Fitting a minibinder to the helices of FlgN

How does a small protein hold on to a surface that is both oily and charged? On the flagellar protein FlgN from Xylanimonas oleitrophica, helices present leucines and valines that favor shelter from water, alongside arginines, aspartates and histidines that need water or a polar partner. A binder has to accommodate both.

The target sequence: MTLSTLSETLWAERRLLEMLRFRLEVHELVLASGRLHALAQAGRELSRTLDAVHTADLGRAVDSDGAATELGLAPGASLGEITAAAPPPWSDMLQAHHHALTELVTDIRRLADRNQQLLQDSAPAAGAERDDAR

The starting binder, 91 residues long: MRRRRDDDDDDDDDRDDALLEASNRFLDDGKDDGDNSVFLLIFLLLFSLDRNFDGGGEDDPFVRAAVEYYWREVRERAFRRLREDDEDEDE

Co-folded model of the target and the binder:
Amino acid sequence: MTLSTLSETLWAERRLLEMLRFRLEVHELVLASGRLHALAQAGRELSRTLDAVHTADLGRAVDSDGAATELGLAPGASLGEITAAAPPPWSDMLQAHHHALTELVTDIRRLADRNQQLLQDSAPAAGAERDDAR
Amino acid sequence: MRRRRDDDDDDDDDRDDALLEASNRFLDDGKDDGDNSVFLLIFLLLFSLDRNFDGGGEDDPFVRAAVEYYWREVRERAFRRLREDDEDEDE
Repeated sequence: MTLSTLSETLWAERRLLEMLRFRLEVHELVLASGRLHALAQAGRELSRTLDAVHTADLGRAVDSDGAATELGLAPGASLGEITAAAPPPWSDMLQAHHHALTELVTDIRRLADRNQQLLQDSAPAAGAERDDAR
Repeated sequence: MRRRRDDDDDDDDDRDDALLEASNRFLDDGKDDGDNSVFLLIFLLLFSLDRNFDGGGEDDPFVRAAVEYYWREVRERAFRRLREDDEDEDE
């Protein structure tokens, strides 16, 4: 059943986004402590997690298109549209996915913004390293 | 002292500001493989997920370009990975 497949793919993406959120929290802590060596490793772990999210997001897009077709929607229908068209047991589950994904996106954006702000705050050395190369 | 009636460009652009700043660093000089690259890709992911959840935003050419770039990147990597698997590259 394509709605069951979509729900499993949404669970997988949610777990990866939770890992990305955790890795952003770790990256923030490492950055605030000023440990440059650990910061490089935290950044690599972010990048690896993001690669996994990209792969999962492609699979979700495929599963979303299959679910949309089964529901009589156009390909590329949004998760909100699929949720609204799904029959009751699936509509409740998809709505829970939608809410959780929206919350994860909000958390991840705030963490990413905070990490960038910390990078700017802790980089007066970038300004002080004004290469006199010219 | 007079006040302008609004400066709400900042309110709507909080998310766009982060993506724009990351894009500018990427375009300027920061095609580094370090943290700047990963945060640009994270912001692109978030924009793509927002559009996938509810649609909309297609009126903004910047958002549309960022989302299209995101999907092009995702498809390119997945397609190459599938191709490599089909070519019997085992480890």

All structures and outcomes here are computed predictions, not measurements. Each candidate makes substitutions in the incumbent, the best binder so far, and is compared with it.

Does F to G at position 39 hurt binding? This phenylalanine, on the binder's second helix, lies against target L24, H27, L46, A112, N115 and Q116. Yes, predicted binding suffers badly, and the starting design stays. The candidate cannot be placed reliably on the target. Glycine offers no side chain and tends to loosen helices, so it probably removes an anchor this design depends on.

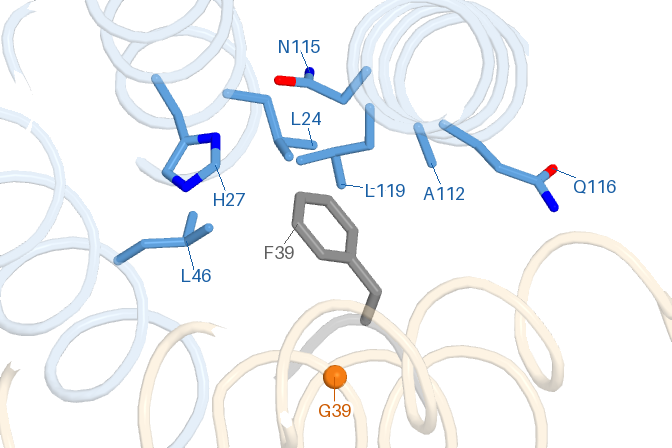
F to G at binder position 39 near target L24, H27 and A112, with the old side chain gray, the new residue orange and the target blue. Only one of the repeated predictions is pictured each time, with dashes for its possible hydrogen bonds; the discussion ignores those that don't recur across predictions.

Are D to Q at position 35 and I to L at position 42 likely to be harmful? On the same helix, binder D35 hydrogen-bonds to target H27, and binder I42 touches target L50. No, they are predicted to help, and both are carried forward. The binder shifts. Its Q35 keeps the bond and reaches the backbone of target L39, while its L42 meets target L24, L50 and A112. Longer polar reach and a better-fitting hydrophobic shape are both plausible reasons, but cannot be separated.

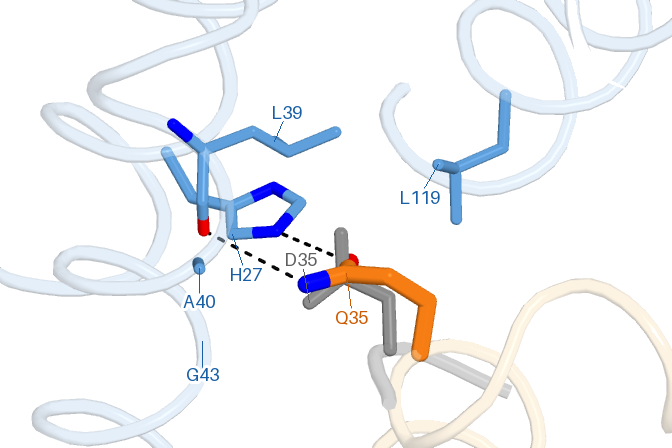
D to Q at binder position 35, with target H27, L39 and L119.

Does N to E at position 36 make a stronger binder, a weaker one, or no difference? This second-helix asparagine has no consistent target contact. The prediction is a stronger binder, which becomes the incumbent. The glutamate finds no partner either. Binder V38 gains target G43 while some other contacts lapse, and none of this clearly explains the gain.

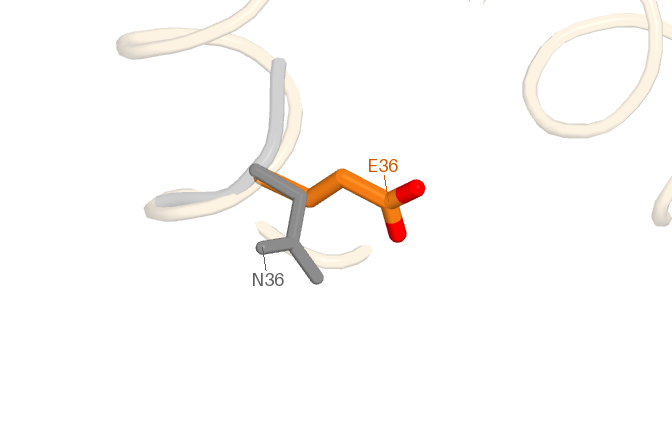
N to E at binder position 36, with no target residue close enough to draw.

Would F to Y at position 43, F to L at position 53 and L to M at position 82 make binding worse or better? Binder F43 rests against target A112 and Q116, binder F53 nestles among target E13, L17, R60, L101 and V105, and binder L82, on the third helix, touches target R44. Worse, by prediction, so the incumbent stays. The binder moves, the tyrosine hydrogen-bonds to target A112 and D113, and the methionine turns to target R48. The leucine keeps target L101 and adds L79 but loses the ring's other side-chain contacts. That may matter, though no substitution is isolated.

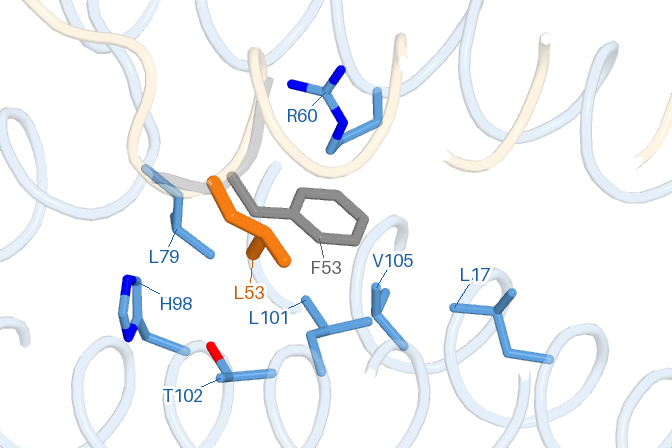
F to L at binder position 53, with target L17, L101 and V105.

Would F to Q at position 39, with F to L at position 53, help or hurt? Binder F39 now touches target L24, H27, N115 and L119, while F53 fills the pocket by target L17 and V105. The pair is predicted to hurt and is dropped. The glutamine touches only target Q116, the leucine sits by target H98 and L101, and the shifted binder loses its Q35 bond to target H27. Giving up both rings may leave too little hydrophobic contact here.

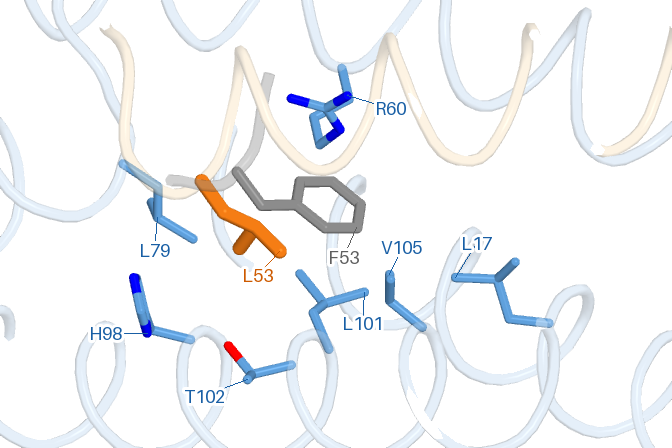
F to L at binder position 53, with target L17, H98 and L101.

Do F to Y at position 43 and Y to Q at position 70 hurt binding? Binder F43 touches target A112 and Q116, while Y70, on the binder's third helix, has no lasting contact. No, predicted binding is essentially unchanged, and neither is kept. The new tyrosine hydrogen-bonds to target A112 and D113, and the glutamine remains unengaged. Perhaps the new bonds only repay the cost of taking a hydroxyl out of water.

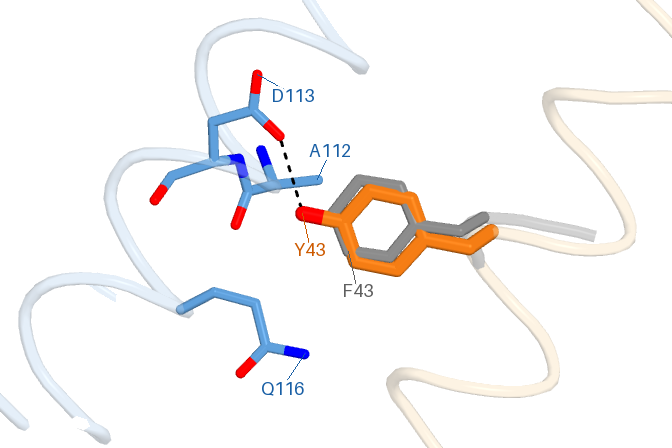
F to Y at binder position 43, with target A112, D113 and Q116.

Are L to K at position 82 and E to Y at position 89 likely to be harmful? Binder L82 leans on target R44, which E89, in the binder's tail, just grazes. No, they are predicted to be neutral, and the incumbent stands. The lysine only brushes that arginine, and the tyrosine has no regular partner. This edge of the interface seems tolerant.

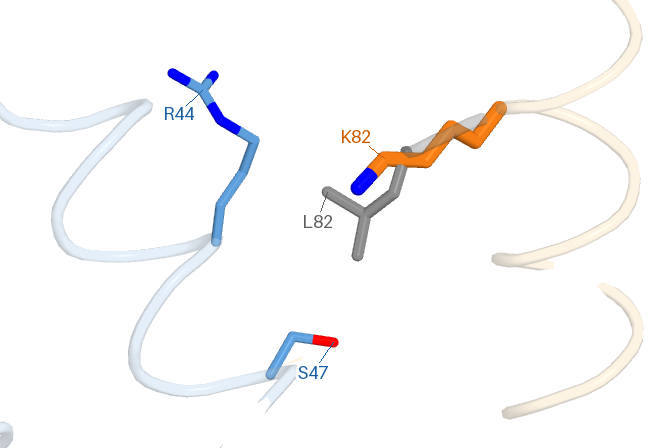
L to K at binder position 82, with target R44 and S47.

Is the binder stronger, weaker or unchanged with F to Q at position 39 alone? The ring there covers target L24, H27, N115 and L119. It is predicted to be much weaker, and the incumbent stays. No dependable bound arrangement emerges. With its surroundings unchanged, a flexible amide apparently cannot replace the ring.

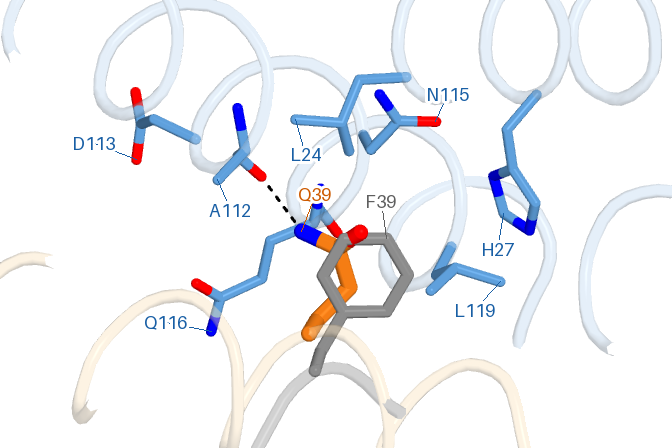
F to Q at binder position 39, with target L24, H27, N115 and L119.

Would D to N at position 54 make binding worse or better? Late in the binder's second helix, this aspartate skims target S78 and H98. Neither, according to the prediction, so it is not adopted. The asparagine hydrogen-bonds to target H98, and the result suggests that a negative charge is not essential here.

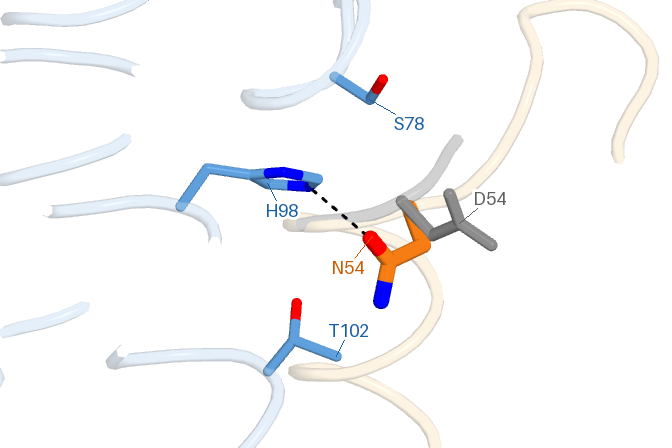
D to N at binder position 54, with target S78, H98 and T102.

Would D to A at position 16, F to Q at position 39 and F to Y at position 43 help or hurt? Binder D16, on the first helix, has no stable target contact. Binder F39 covers target L24, H27, N115 and L119, and binder F43 meets target A112 and Q116. They are predicted to help, and all three enter the incumbent. The alanine stays out of contact, the glutamine touches target L119, and the tyrosine hydrogen-bonds to the backbone of target A112 and D113, and to the D113 and Q116 side chains. The glutamine that fares so poorly alone may now be supported by the tyrosine a helical turn away, while alanine may steady the first helix. The credit belongs to the combination.

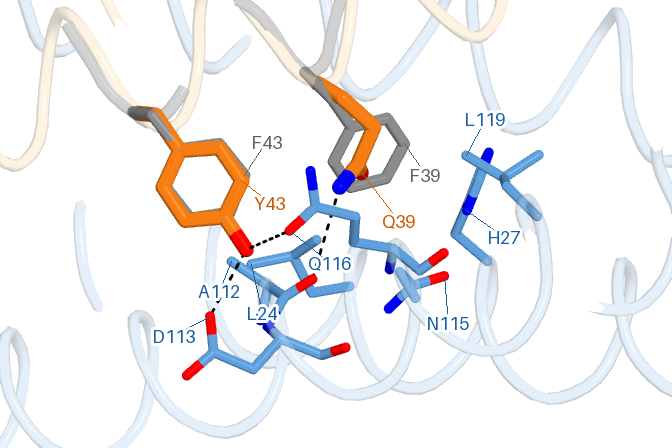
F to Q at binder position 39 and F to Y at 43, with target A112, D113, Q116 and L119.

Does D to H at position 54 hurt binding? In the new incumbent, the aspartate hydrogen-bonds to target H98. No, computed binding hardly moves, and the aspartate stays. Histidine keeps that bond, touches target T102 and bonds through its backbone to target S78. Several polar side chains seem to serve equally well here.

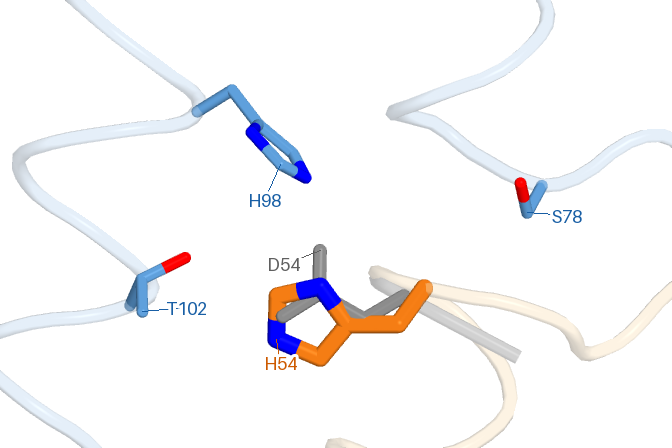
D to H at binder position 54, with target S78, H98 and T102.

Are D to Y at position 9 and A to L at position 78 likely to be harmful? Neither binder residue, one in a loop and one on the third helix, normally touches the target. No, the prediction is neutral, and both are set aside. The tyrosine stays unengaged and the leucine just reaches target S47, so the added bulk probably buries little.

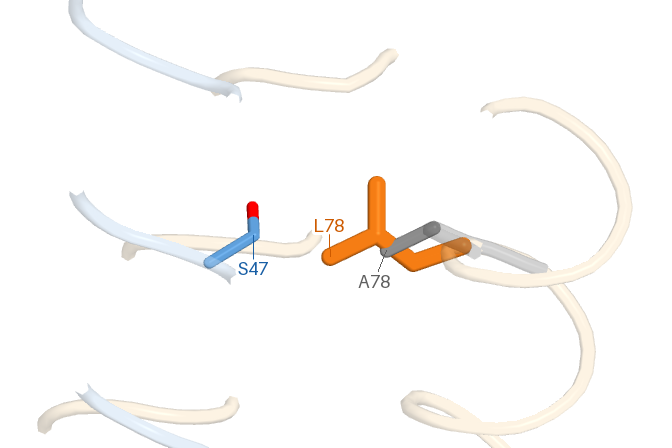
A to L at binder position 78, with target S47.

Do N to A at position 52 and F to L at position 53 give a stronger binder, a weaker one, or no change? Binder N52 hydrogen-bonds to target D57 and touches R60, and binder F53 contacts target E13, L17, L101 and V105. The predicted binder is far weaker and is not kept. Backbone bonds to target L79 and G80 survive, but the alanine loses target D57 and R60, the leucine retreats to target H98 and L101, and the binder shifts. Trimming both neighbors may leave this end of the helix poorly secured.

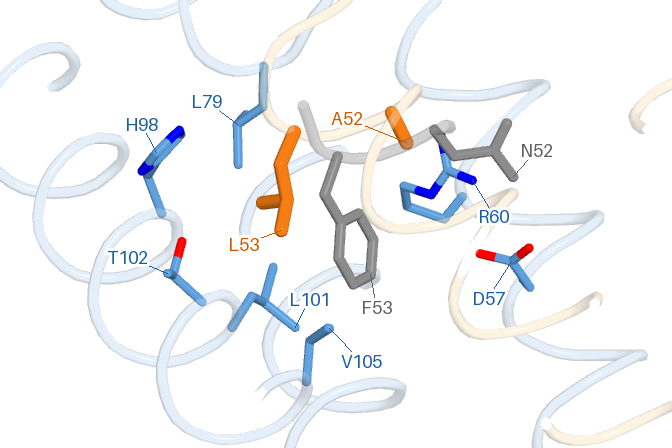
N to A at binder position 52 and F to L at 53, with target D57, R60 and L101.

Would D to T at position 33, V to I at position 38 and D to H at position 54 make binding worse or better? The binder's loop residue D33 has no regular partner, its V38 touches target L46, and its D54 bonds to target H98. Worse, in the model, so the incumbent holds. The threonine remains free, the isoleucine adds target G43, and the histidine adds target T102, while binder Y43 loses its bond to the target D113 backbone. Since the histidine is neutral alone, suspicion falls on crowding at position 38 or the altered loop.

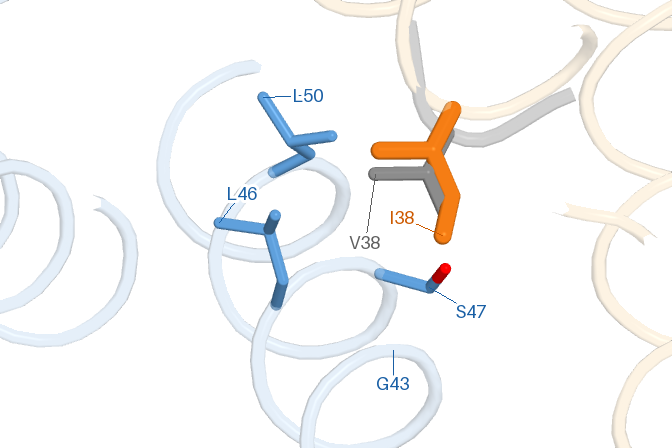
V to I at binder position 38, with target G43, L46 and L50.

Would D to E at position 50, R to I at position 51 and F to L at position 53 help or hurt? Binder D50 forms a salt bridge with target R109, binder R51 grazes target S78, and binder F53 occupies its pocket. Neither, really: predicted binding is level, and the incumbent remains. The glutamate keeps the bridge and adds target V105, the isoleucine still grazes target S78, and the leucine touches target L79, L101 and V105. The ring is thus replaceable in this setting, perhaps because the longer glutamate supplies extra contact.

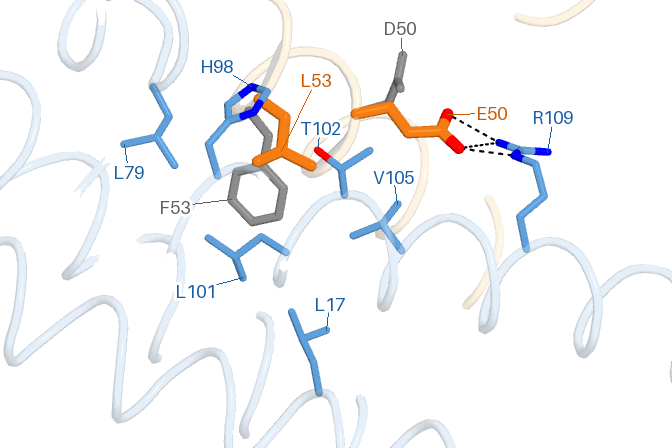
D to E at binder position 50 and F to L at 53, with target L101, V105 and R109.

Do D to E at position 50 and N to A at position 52 hurt binding? The aspartate pairs with target R109, and the asparagine engages target D57 and R60. No, predicted binding is about the same, and neither is adopted. The glutamate again holds the bridge and touches target V105, while the alanine retains only its backbone bond to target L79. Either the asparagine's side chain is dispensable while binder F53 remains, or the glutamate offsets its loss.

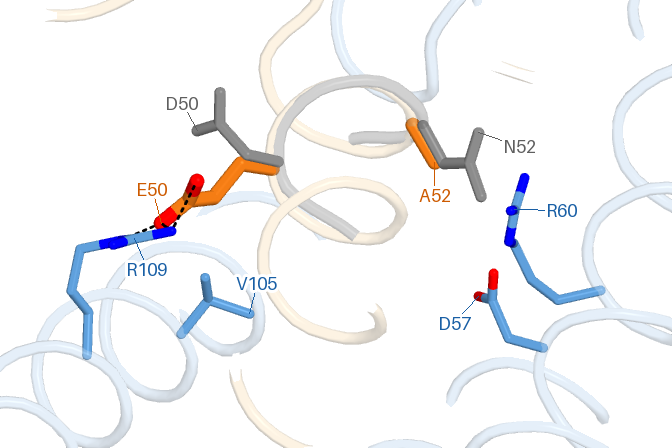
D to E at binder position 50 and N to A at 52, with target D57, R60, V105 and R109.

Are V to M at position 38, L to V at position 41 and L to I at position 46 likely to be harmful? On the second helix, binder V38 touches target L46, binder L41 skims target L50, and binder L46 lies against target I108 and R109. Yes, they are predicted to be very harmful, and are discarded. The methionine adds target G43, the other two keep their partners, and binder Y43 loses its bond to the target A112 backbone. These contacts hardly explain so large a drop. Crowding may contribute, as may valine and isoleucine, which suit helices less well than leucine.

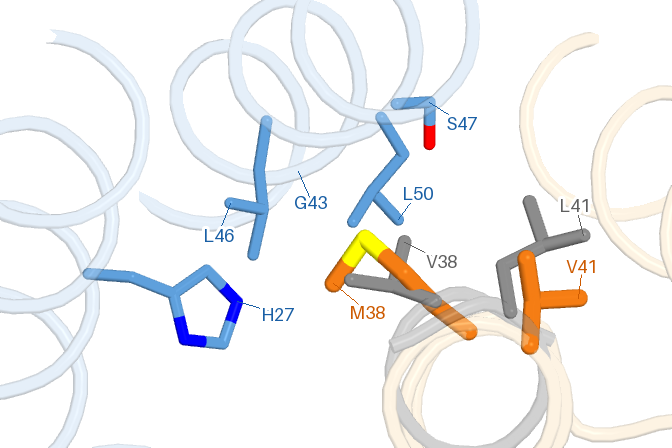
V to M at binder position 38 and L to V at 41, with target G43, L46 and L50.

The best design overall has A16, Q35, E36, Q39, L42 and Y43 in place of the starting residues. Its modelled interface is confident, and it is predicted to bind far better than the start.

Its sequence: MRRRRDDDDDDDDDRADALLEASNRFLDDGKDDGQESVQLLLYLLLFSLDRNFDGGGEDDPFVRAAVEYYWREVRERAFRRLREDDEDEDE

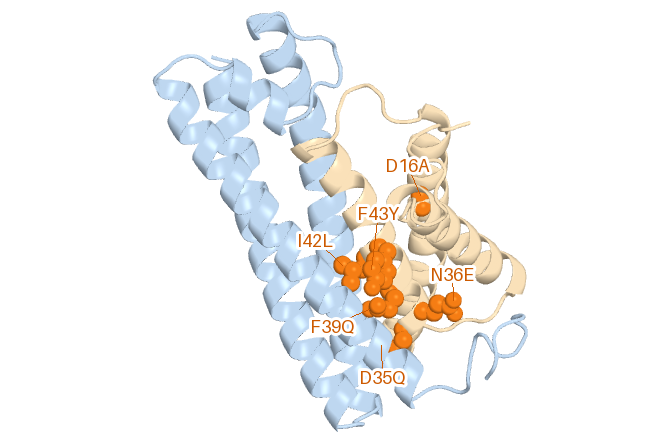
The final complex, with the target pale blue, the binder pale orange and the side chains that differ from the start as orange spheres.

What, then, does this target want? The predictions favor a helix with a hydrophobic middle: binder leucines at 42, 45, 46 and 49 cover a strip that includes target L24, L50, V53, V105 and I108, and phenylalanine at 53 extends it to target L17 and L101. Around these, they favor glutamine at 35 for target H27, an acid at 50 for target R109, and a hydrogen-bonding residue at 54 for target H98. Position 39 does well as glutamine alongside tyrosine at 43 and alanine at 16, and otherwise does better as phenylalanine. Glutamate is favored at 36, for reasons the contacts leave open. On the third helix, binder W71 meets target L50 and H54, and binder R75, D85 and D86 pair with target D51, R44 and R48, though these binder residues go untested.

The predictions discourage glycine or an unsupported glutamine at 39, and shrinking 52 and 53 together. Less certainly, they discourage enlarging the valine at 38 or branching the helix near its backbone at 41 and 46. Extra contacts do not guarantee better predicted binding, and a substitution is best judged together with its neighbors.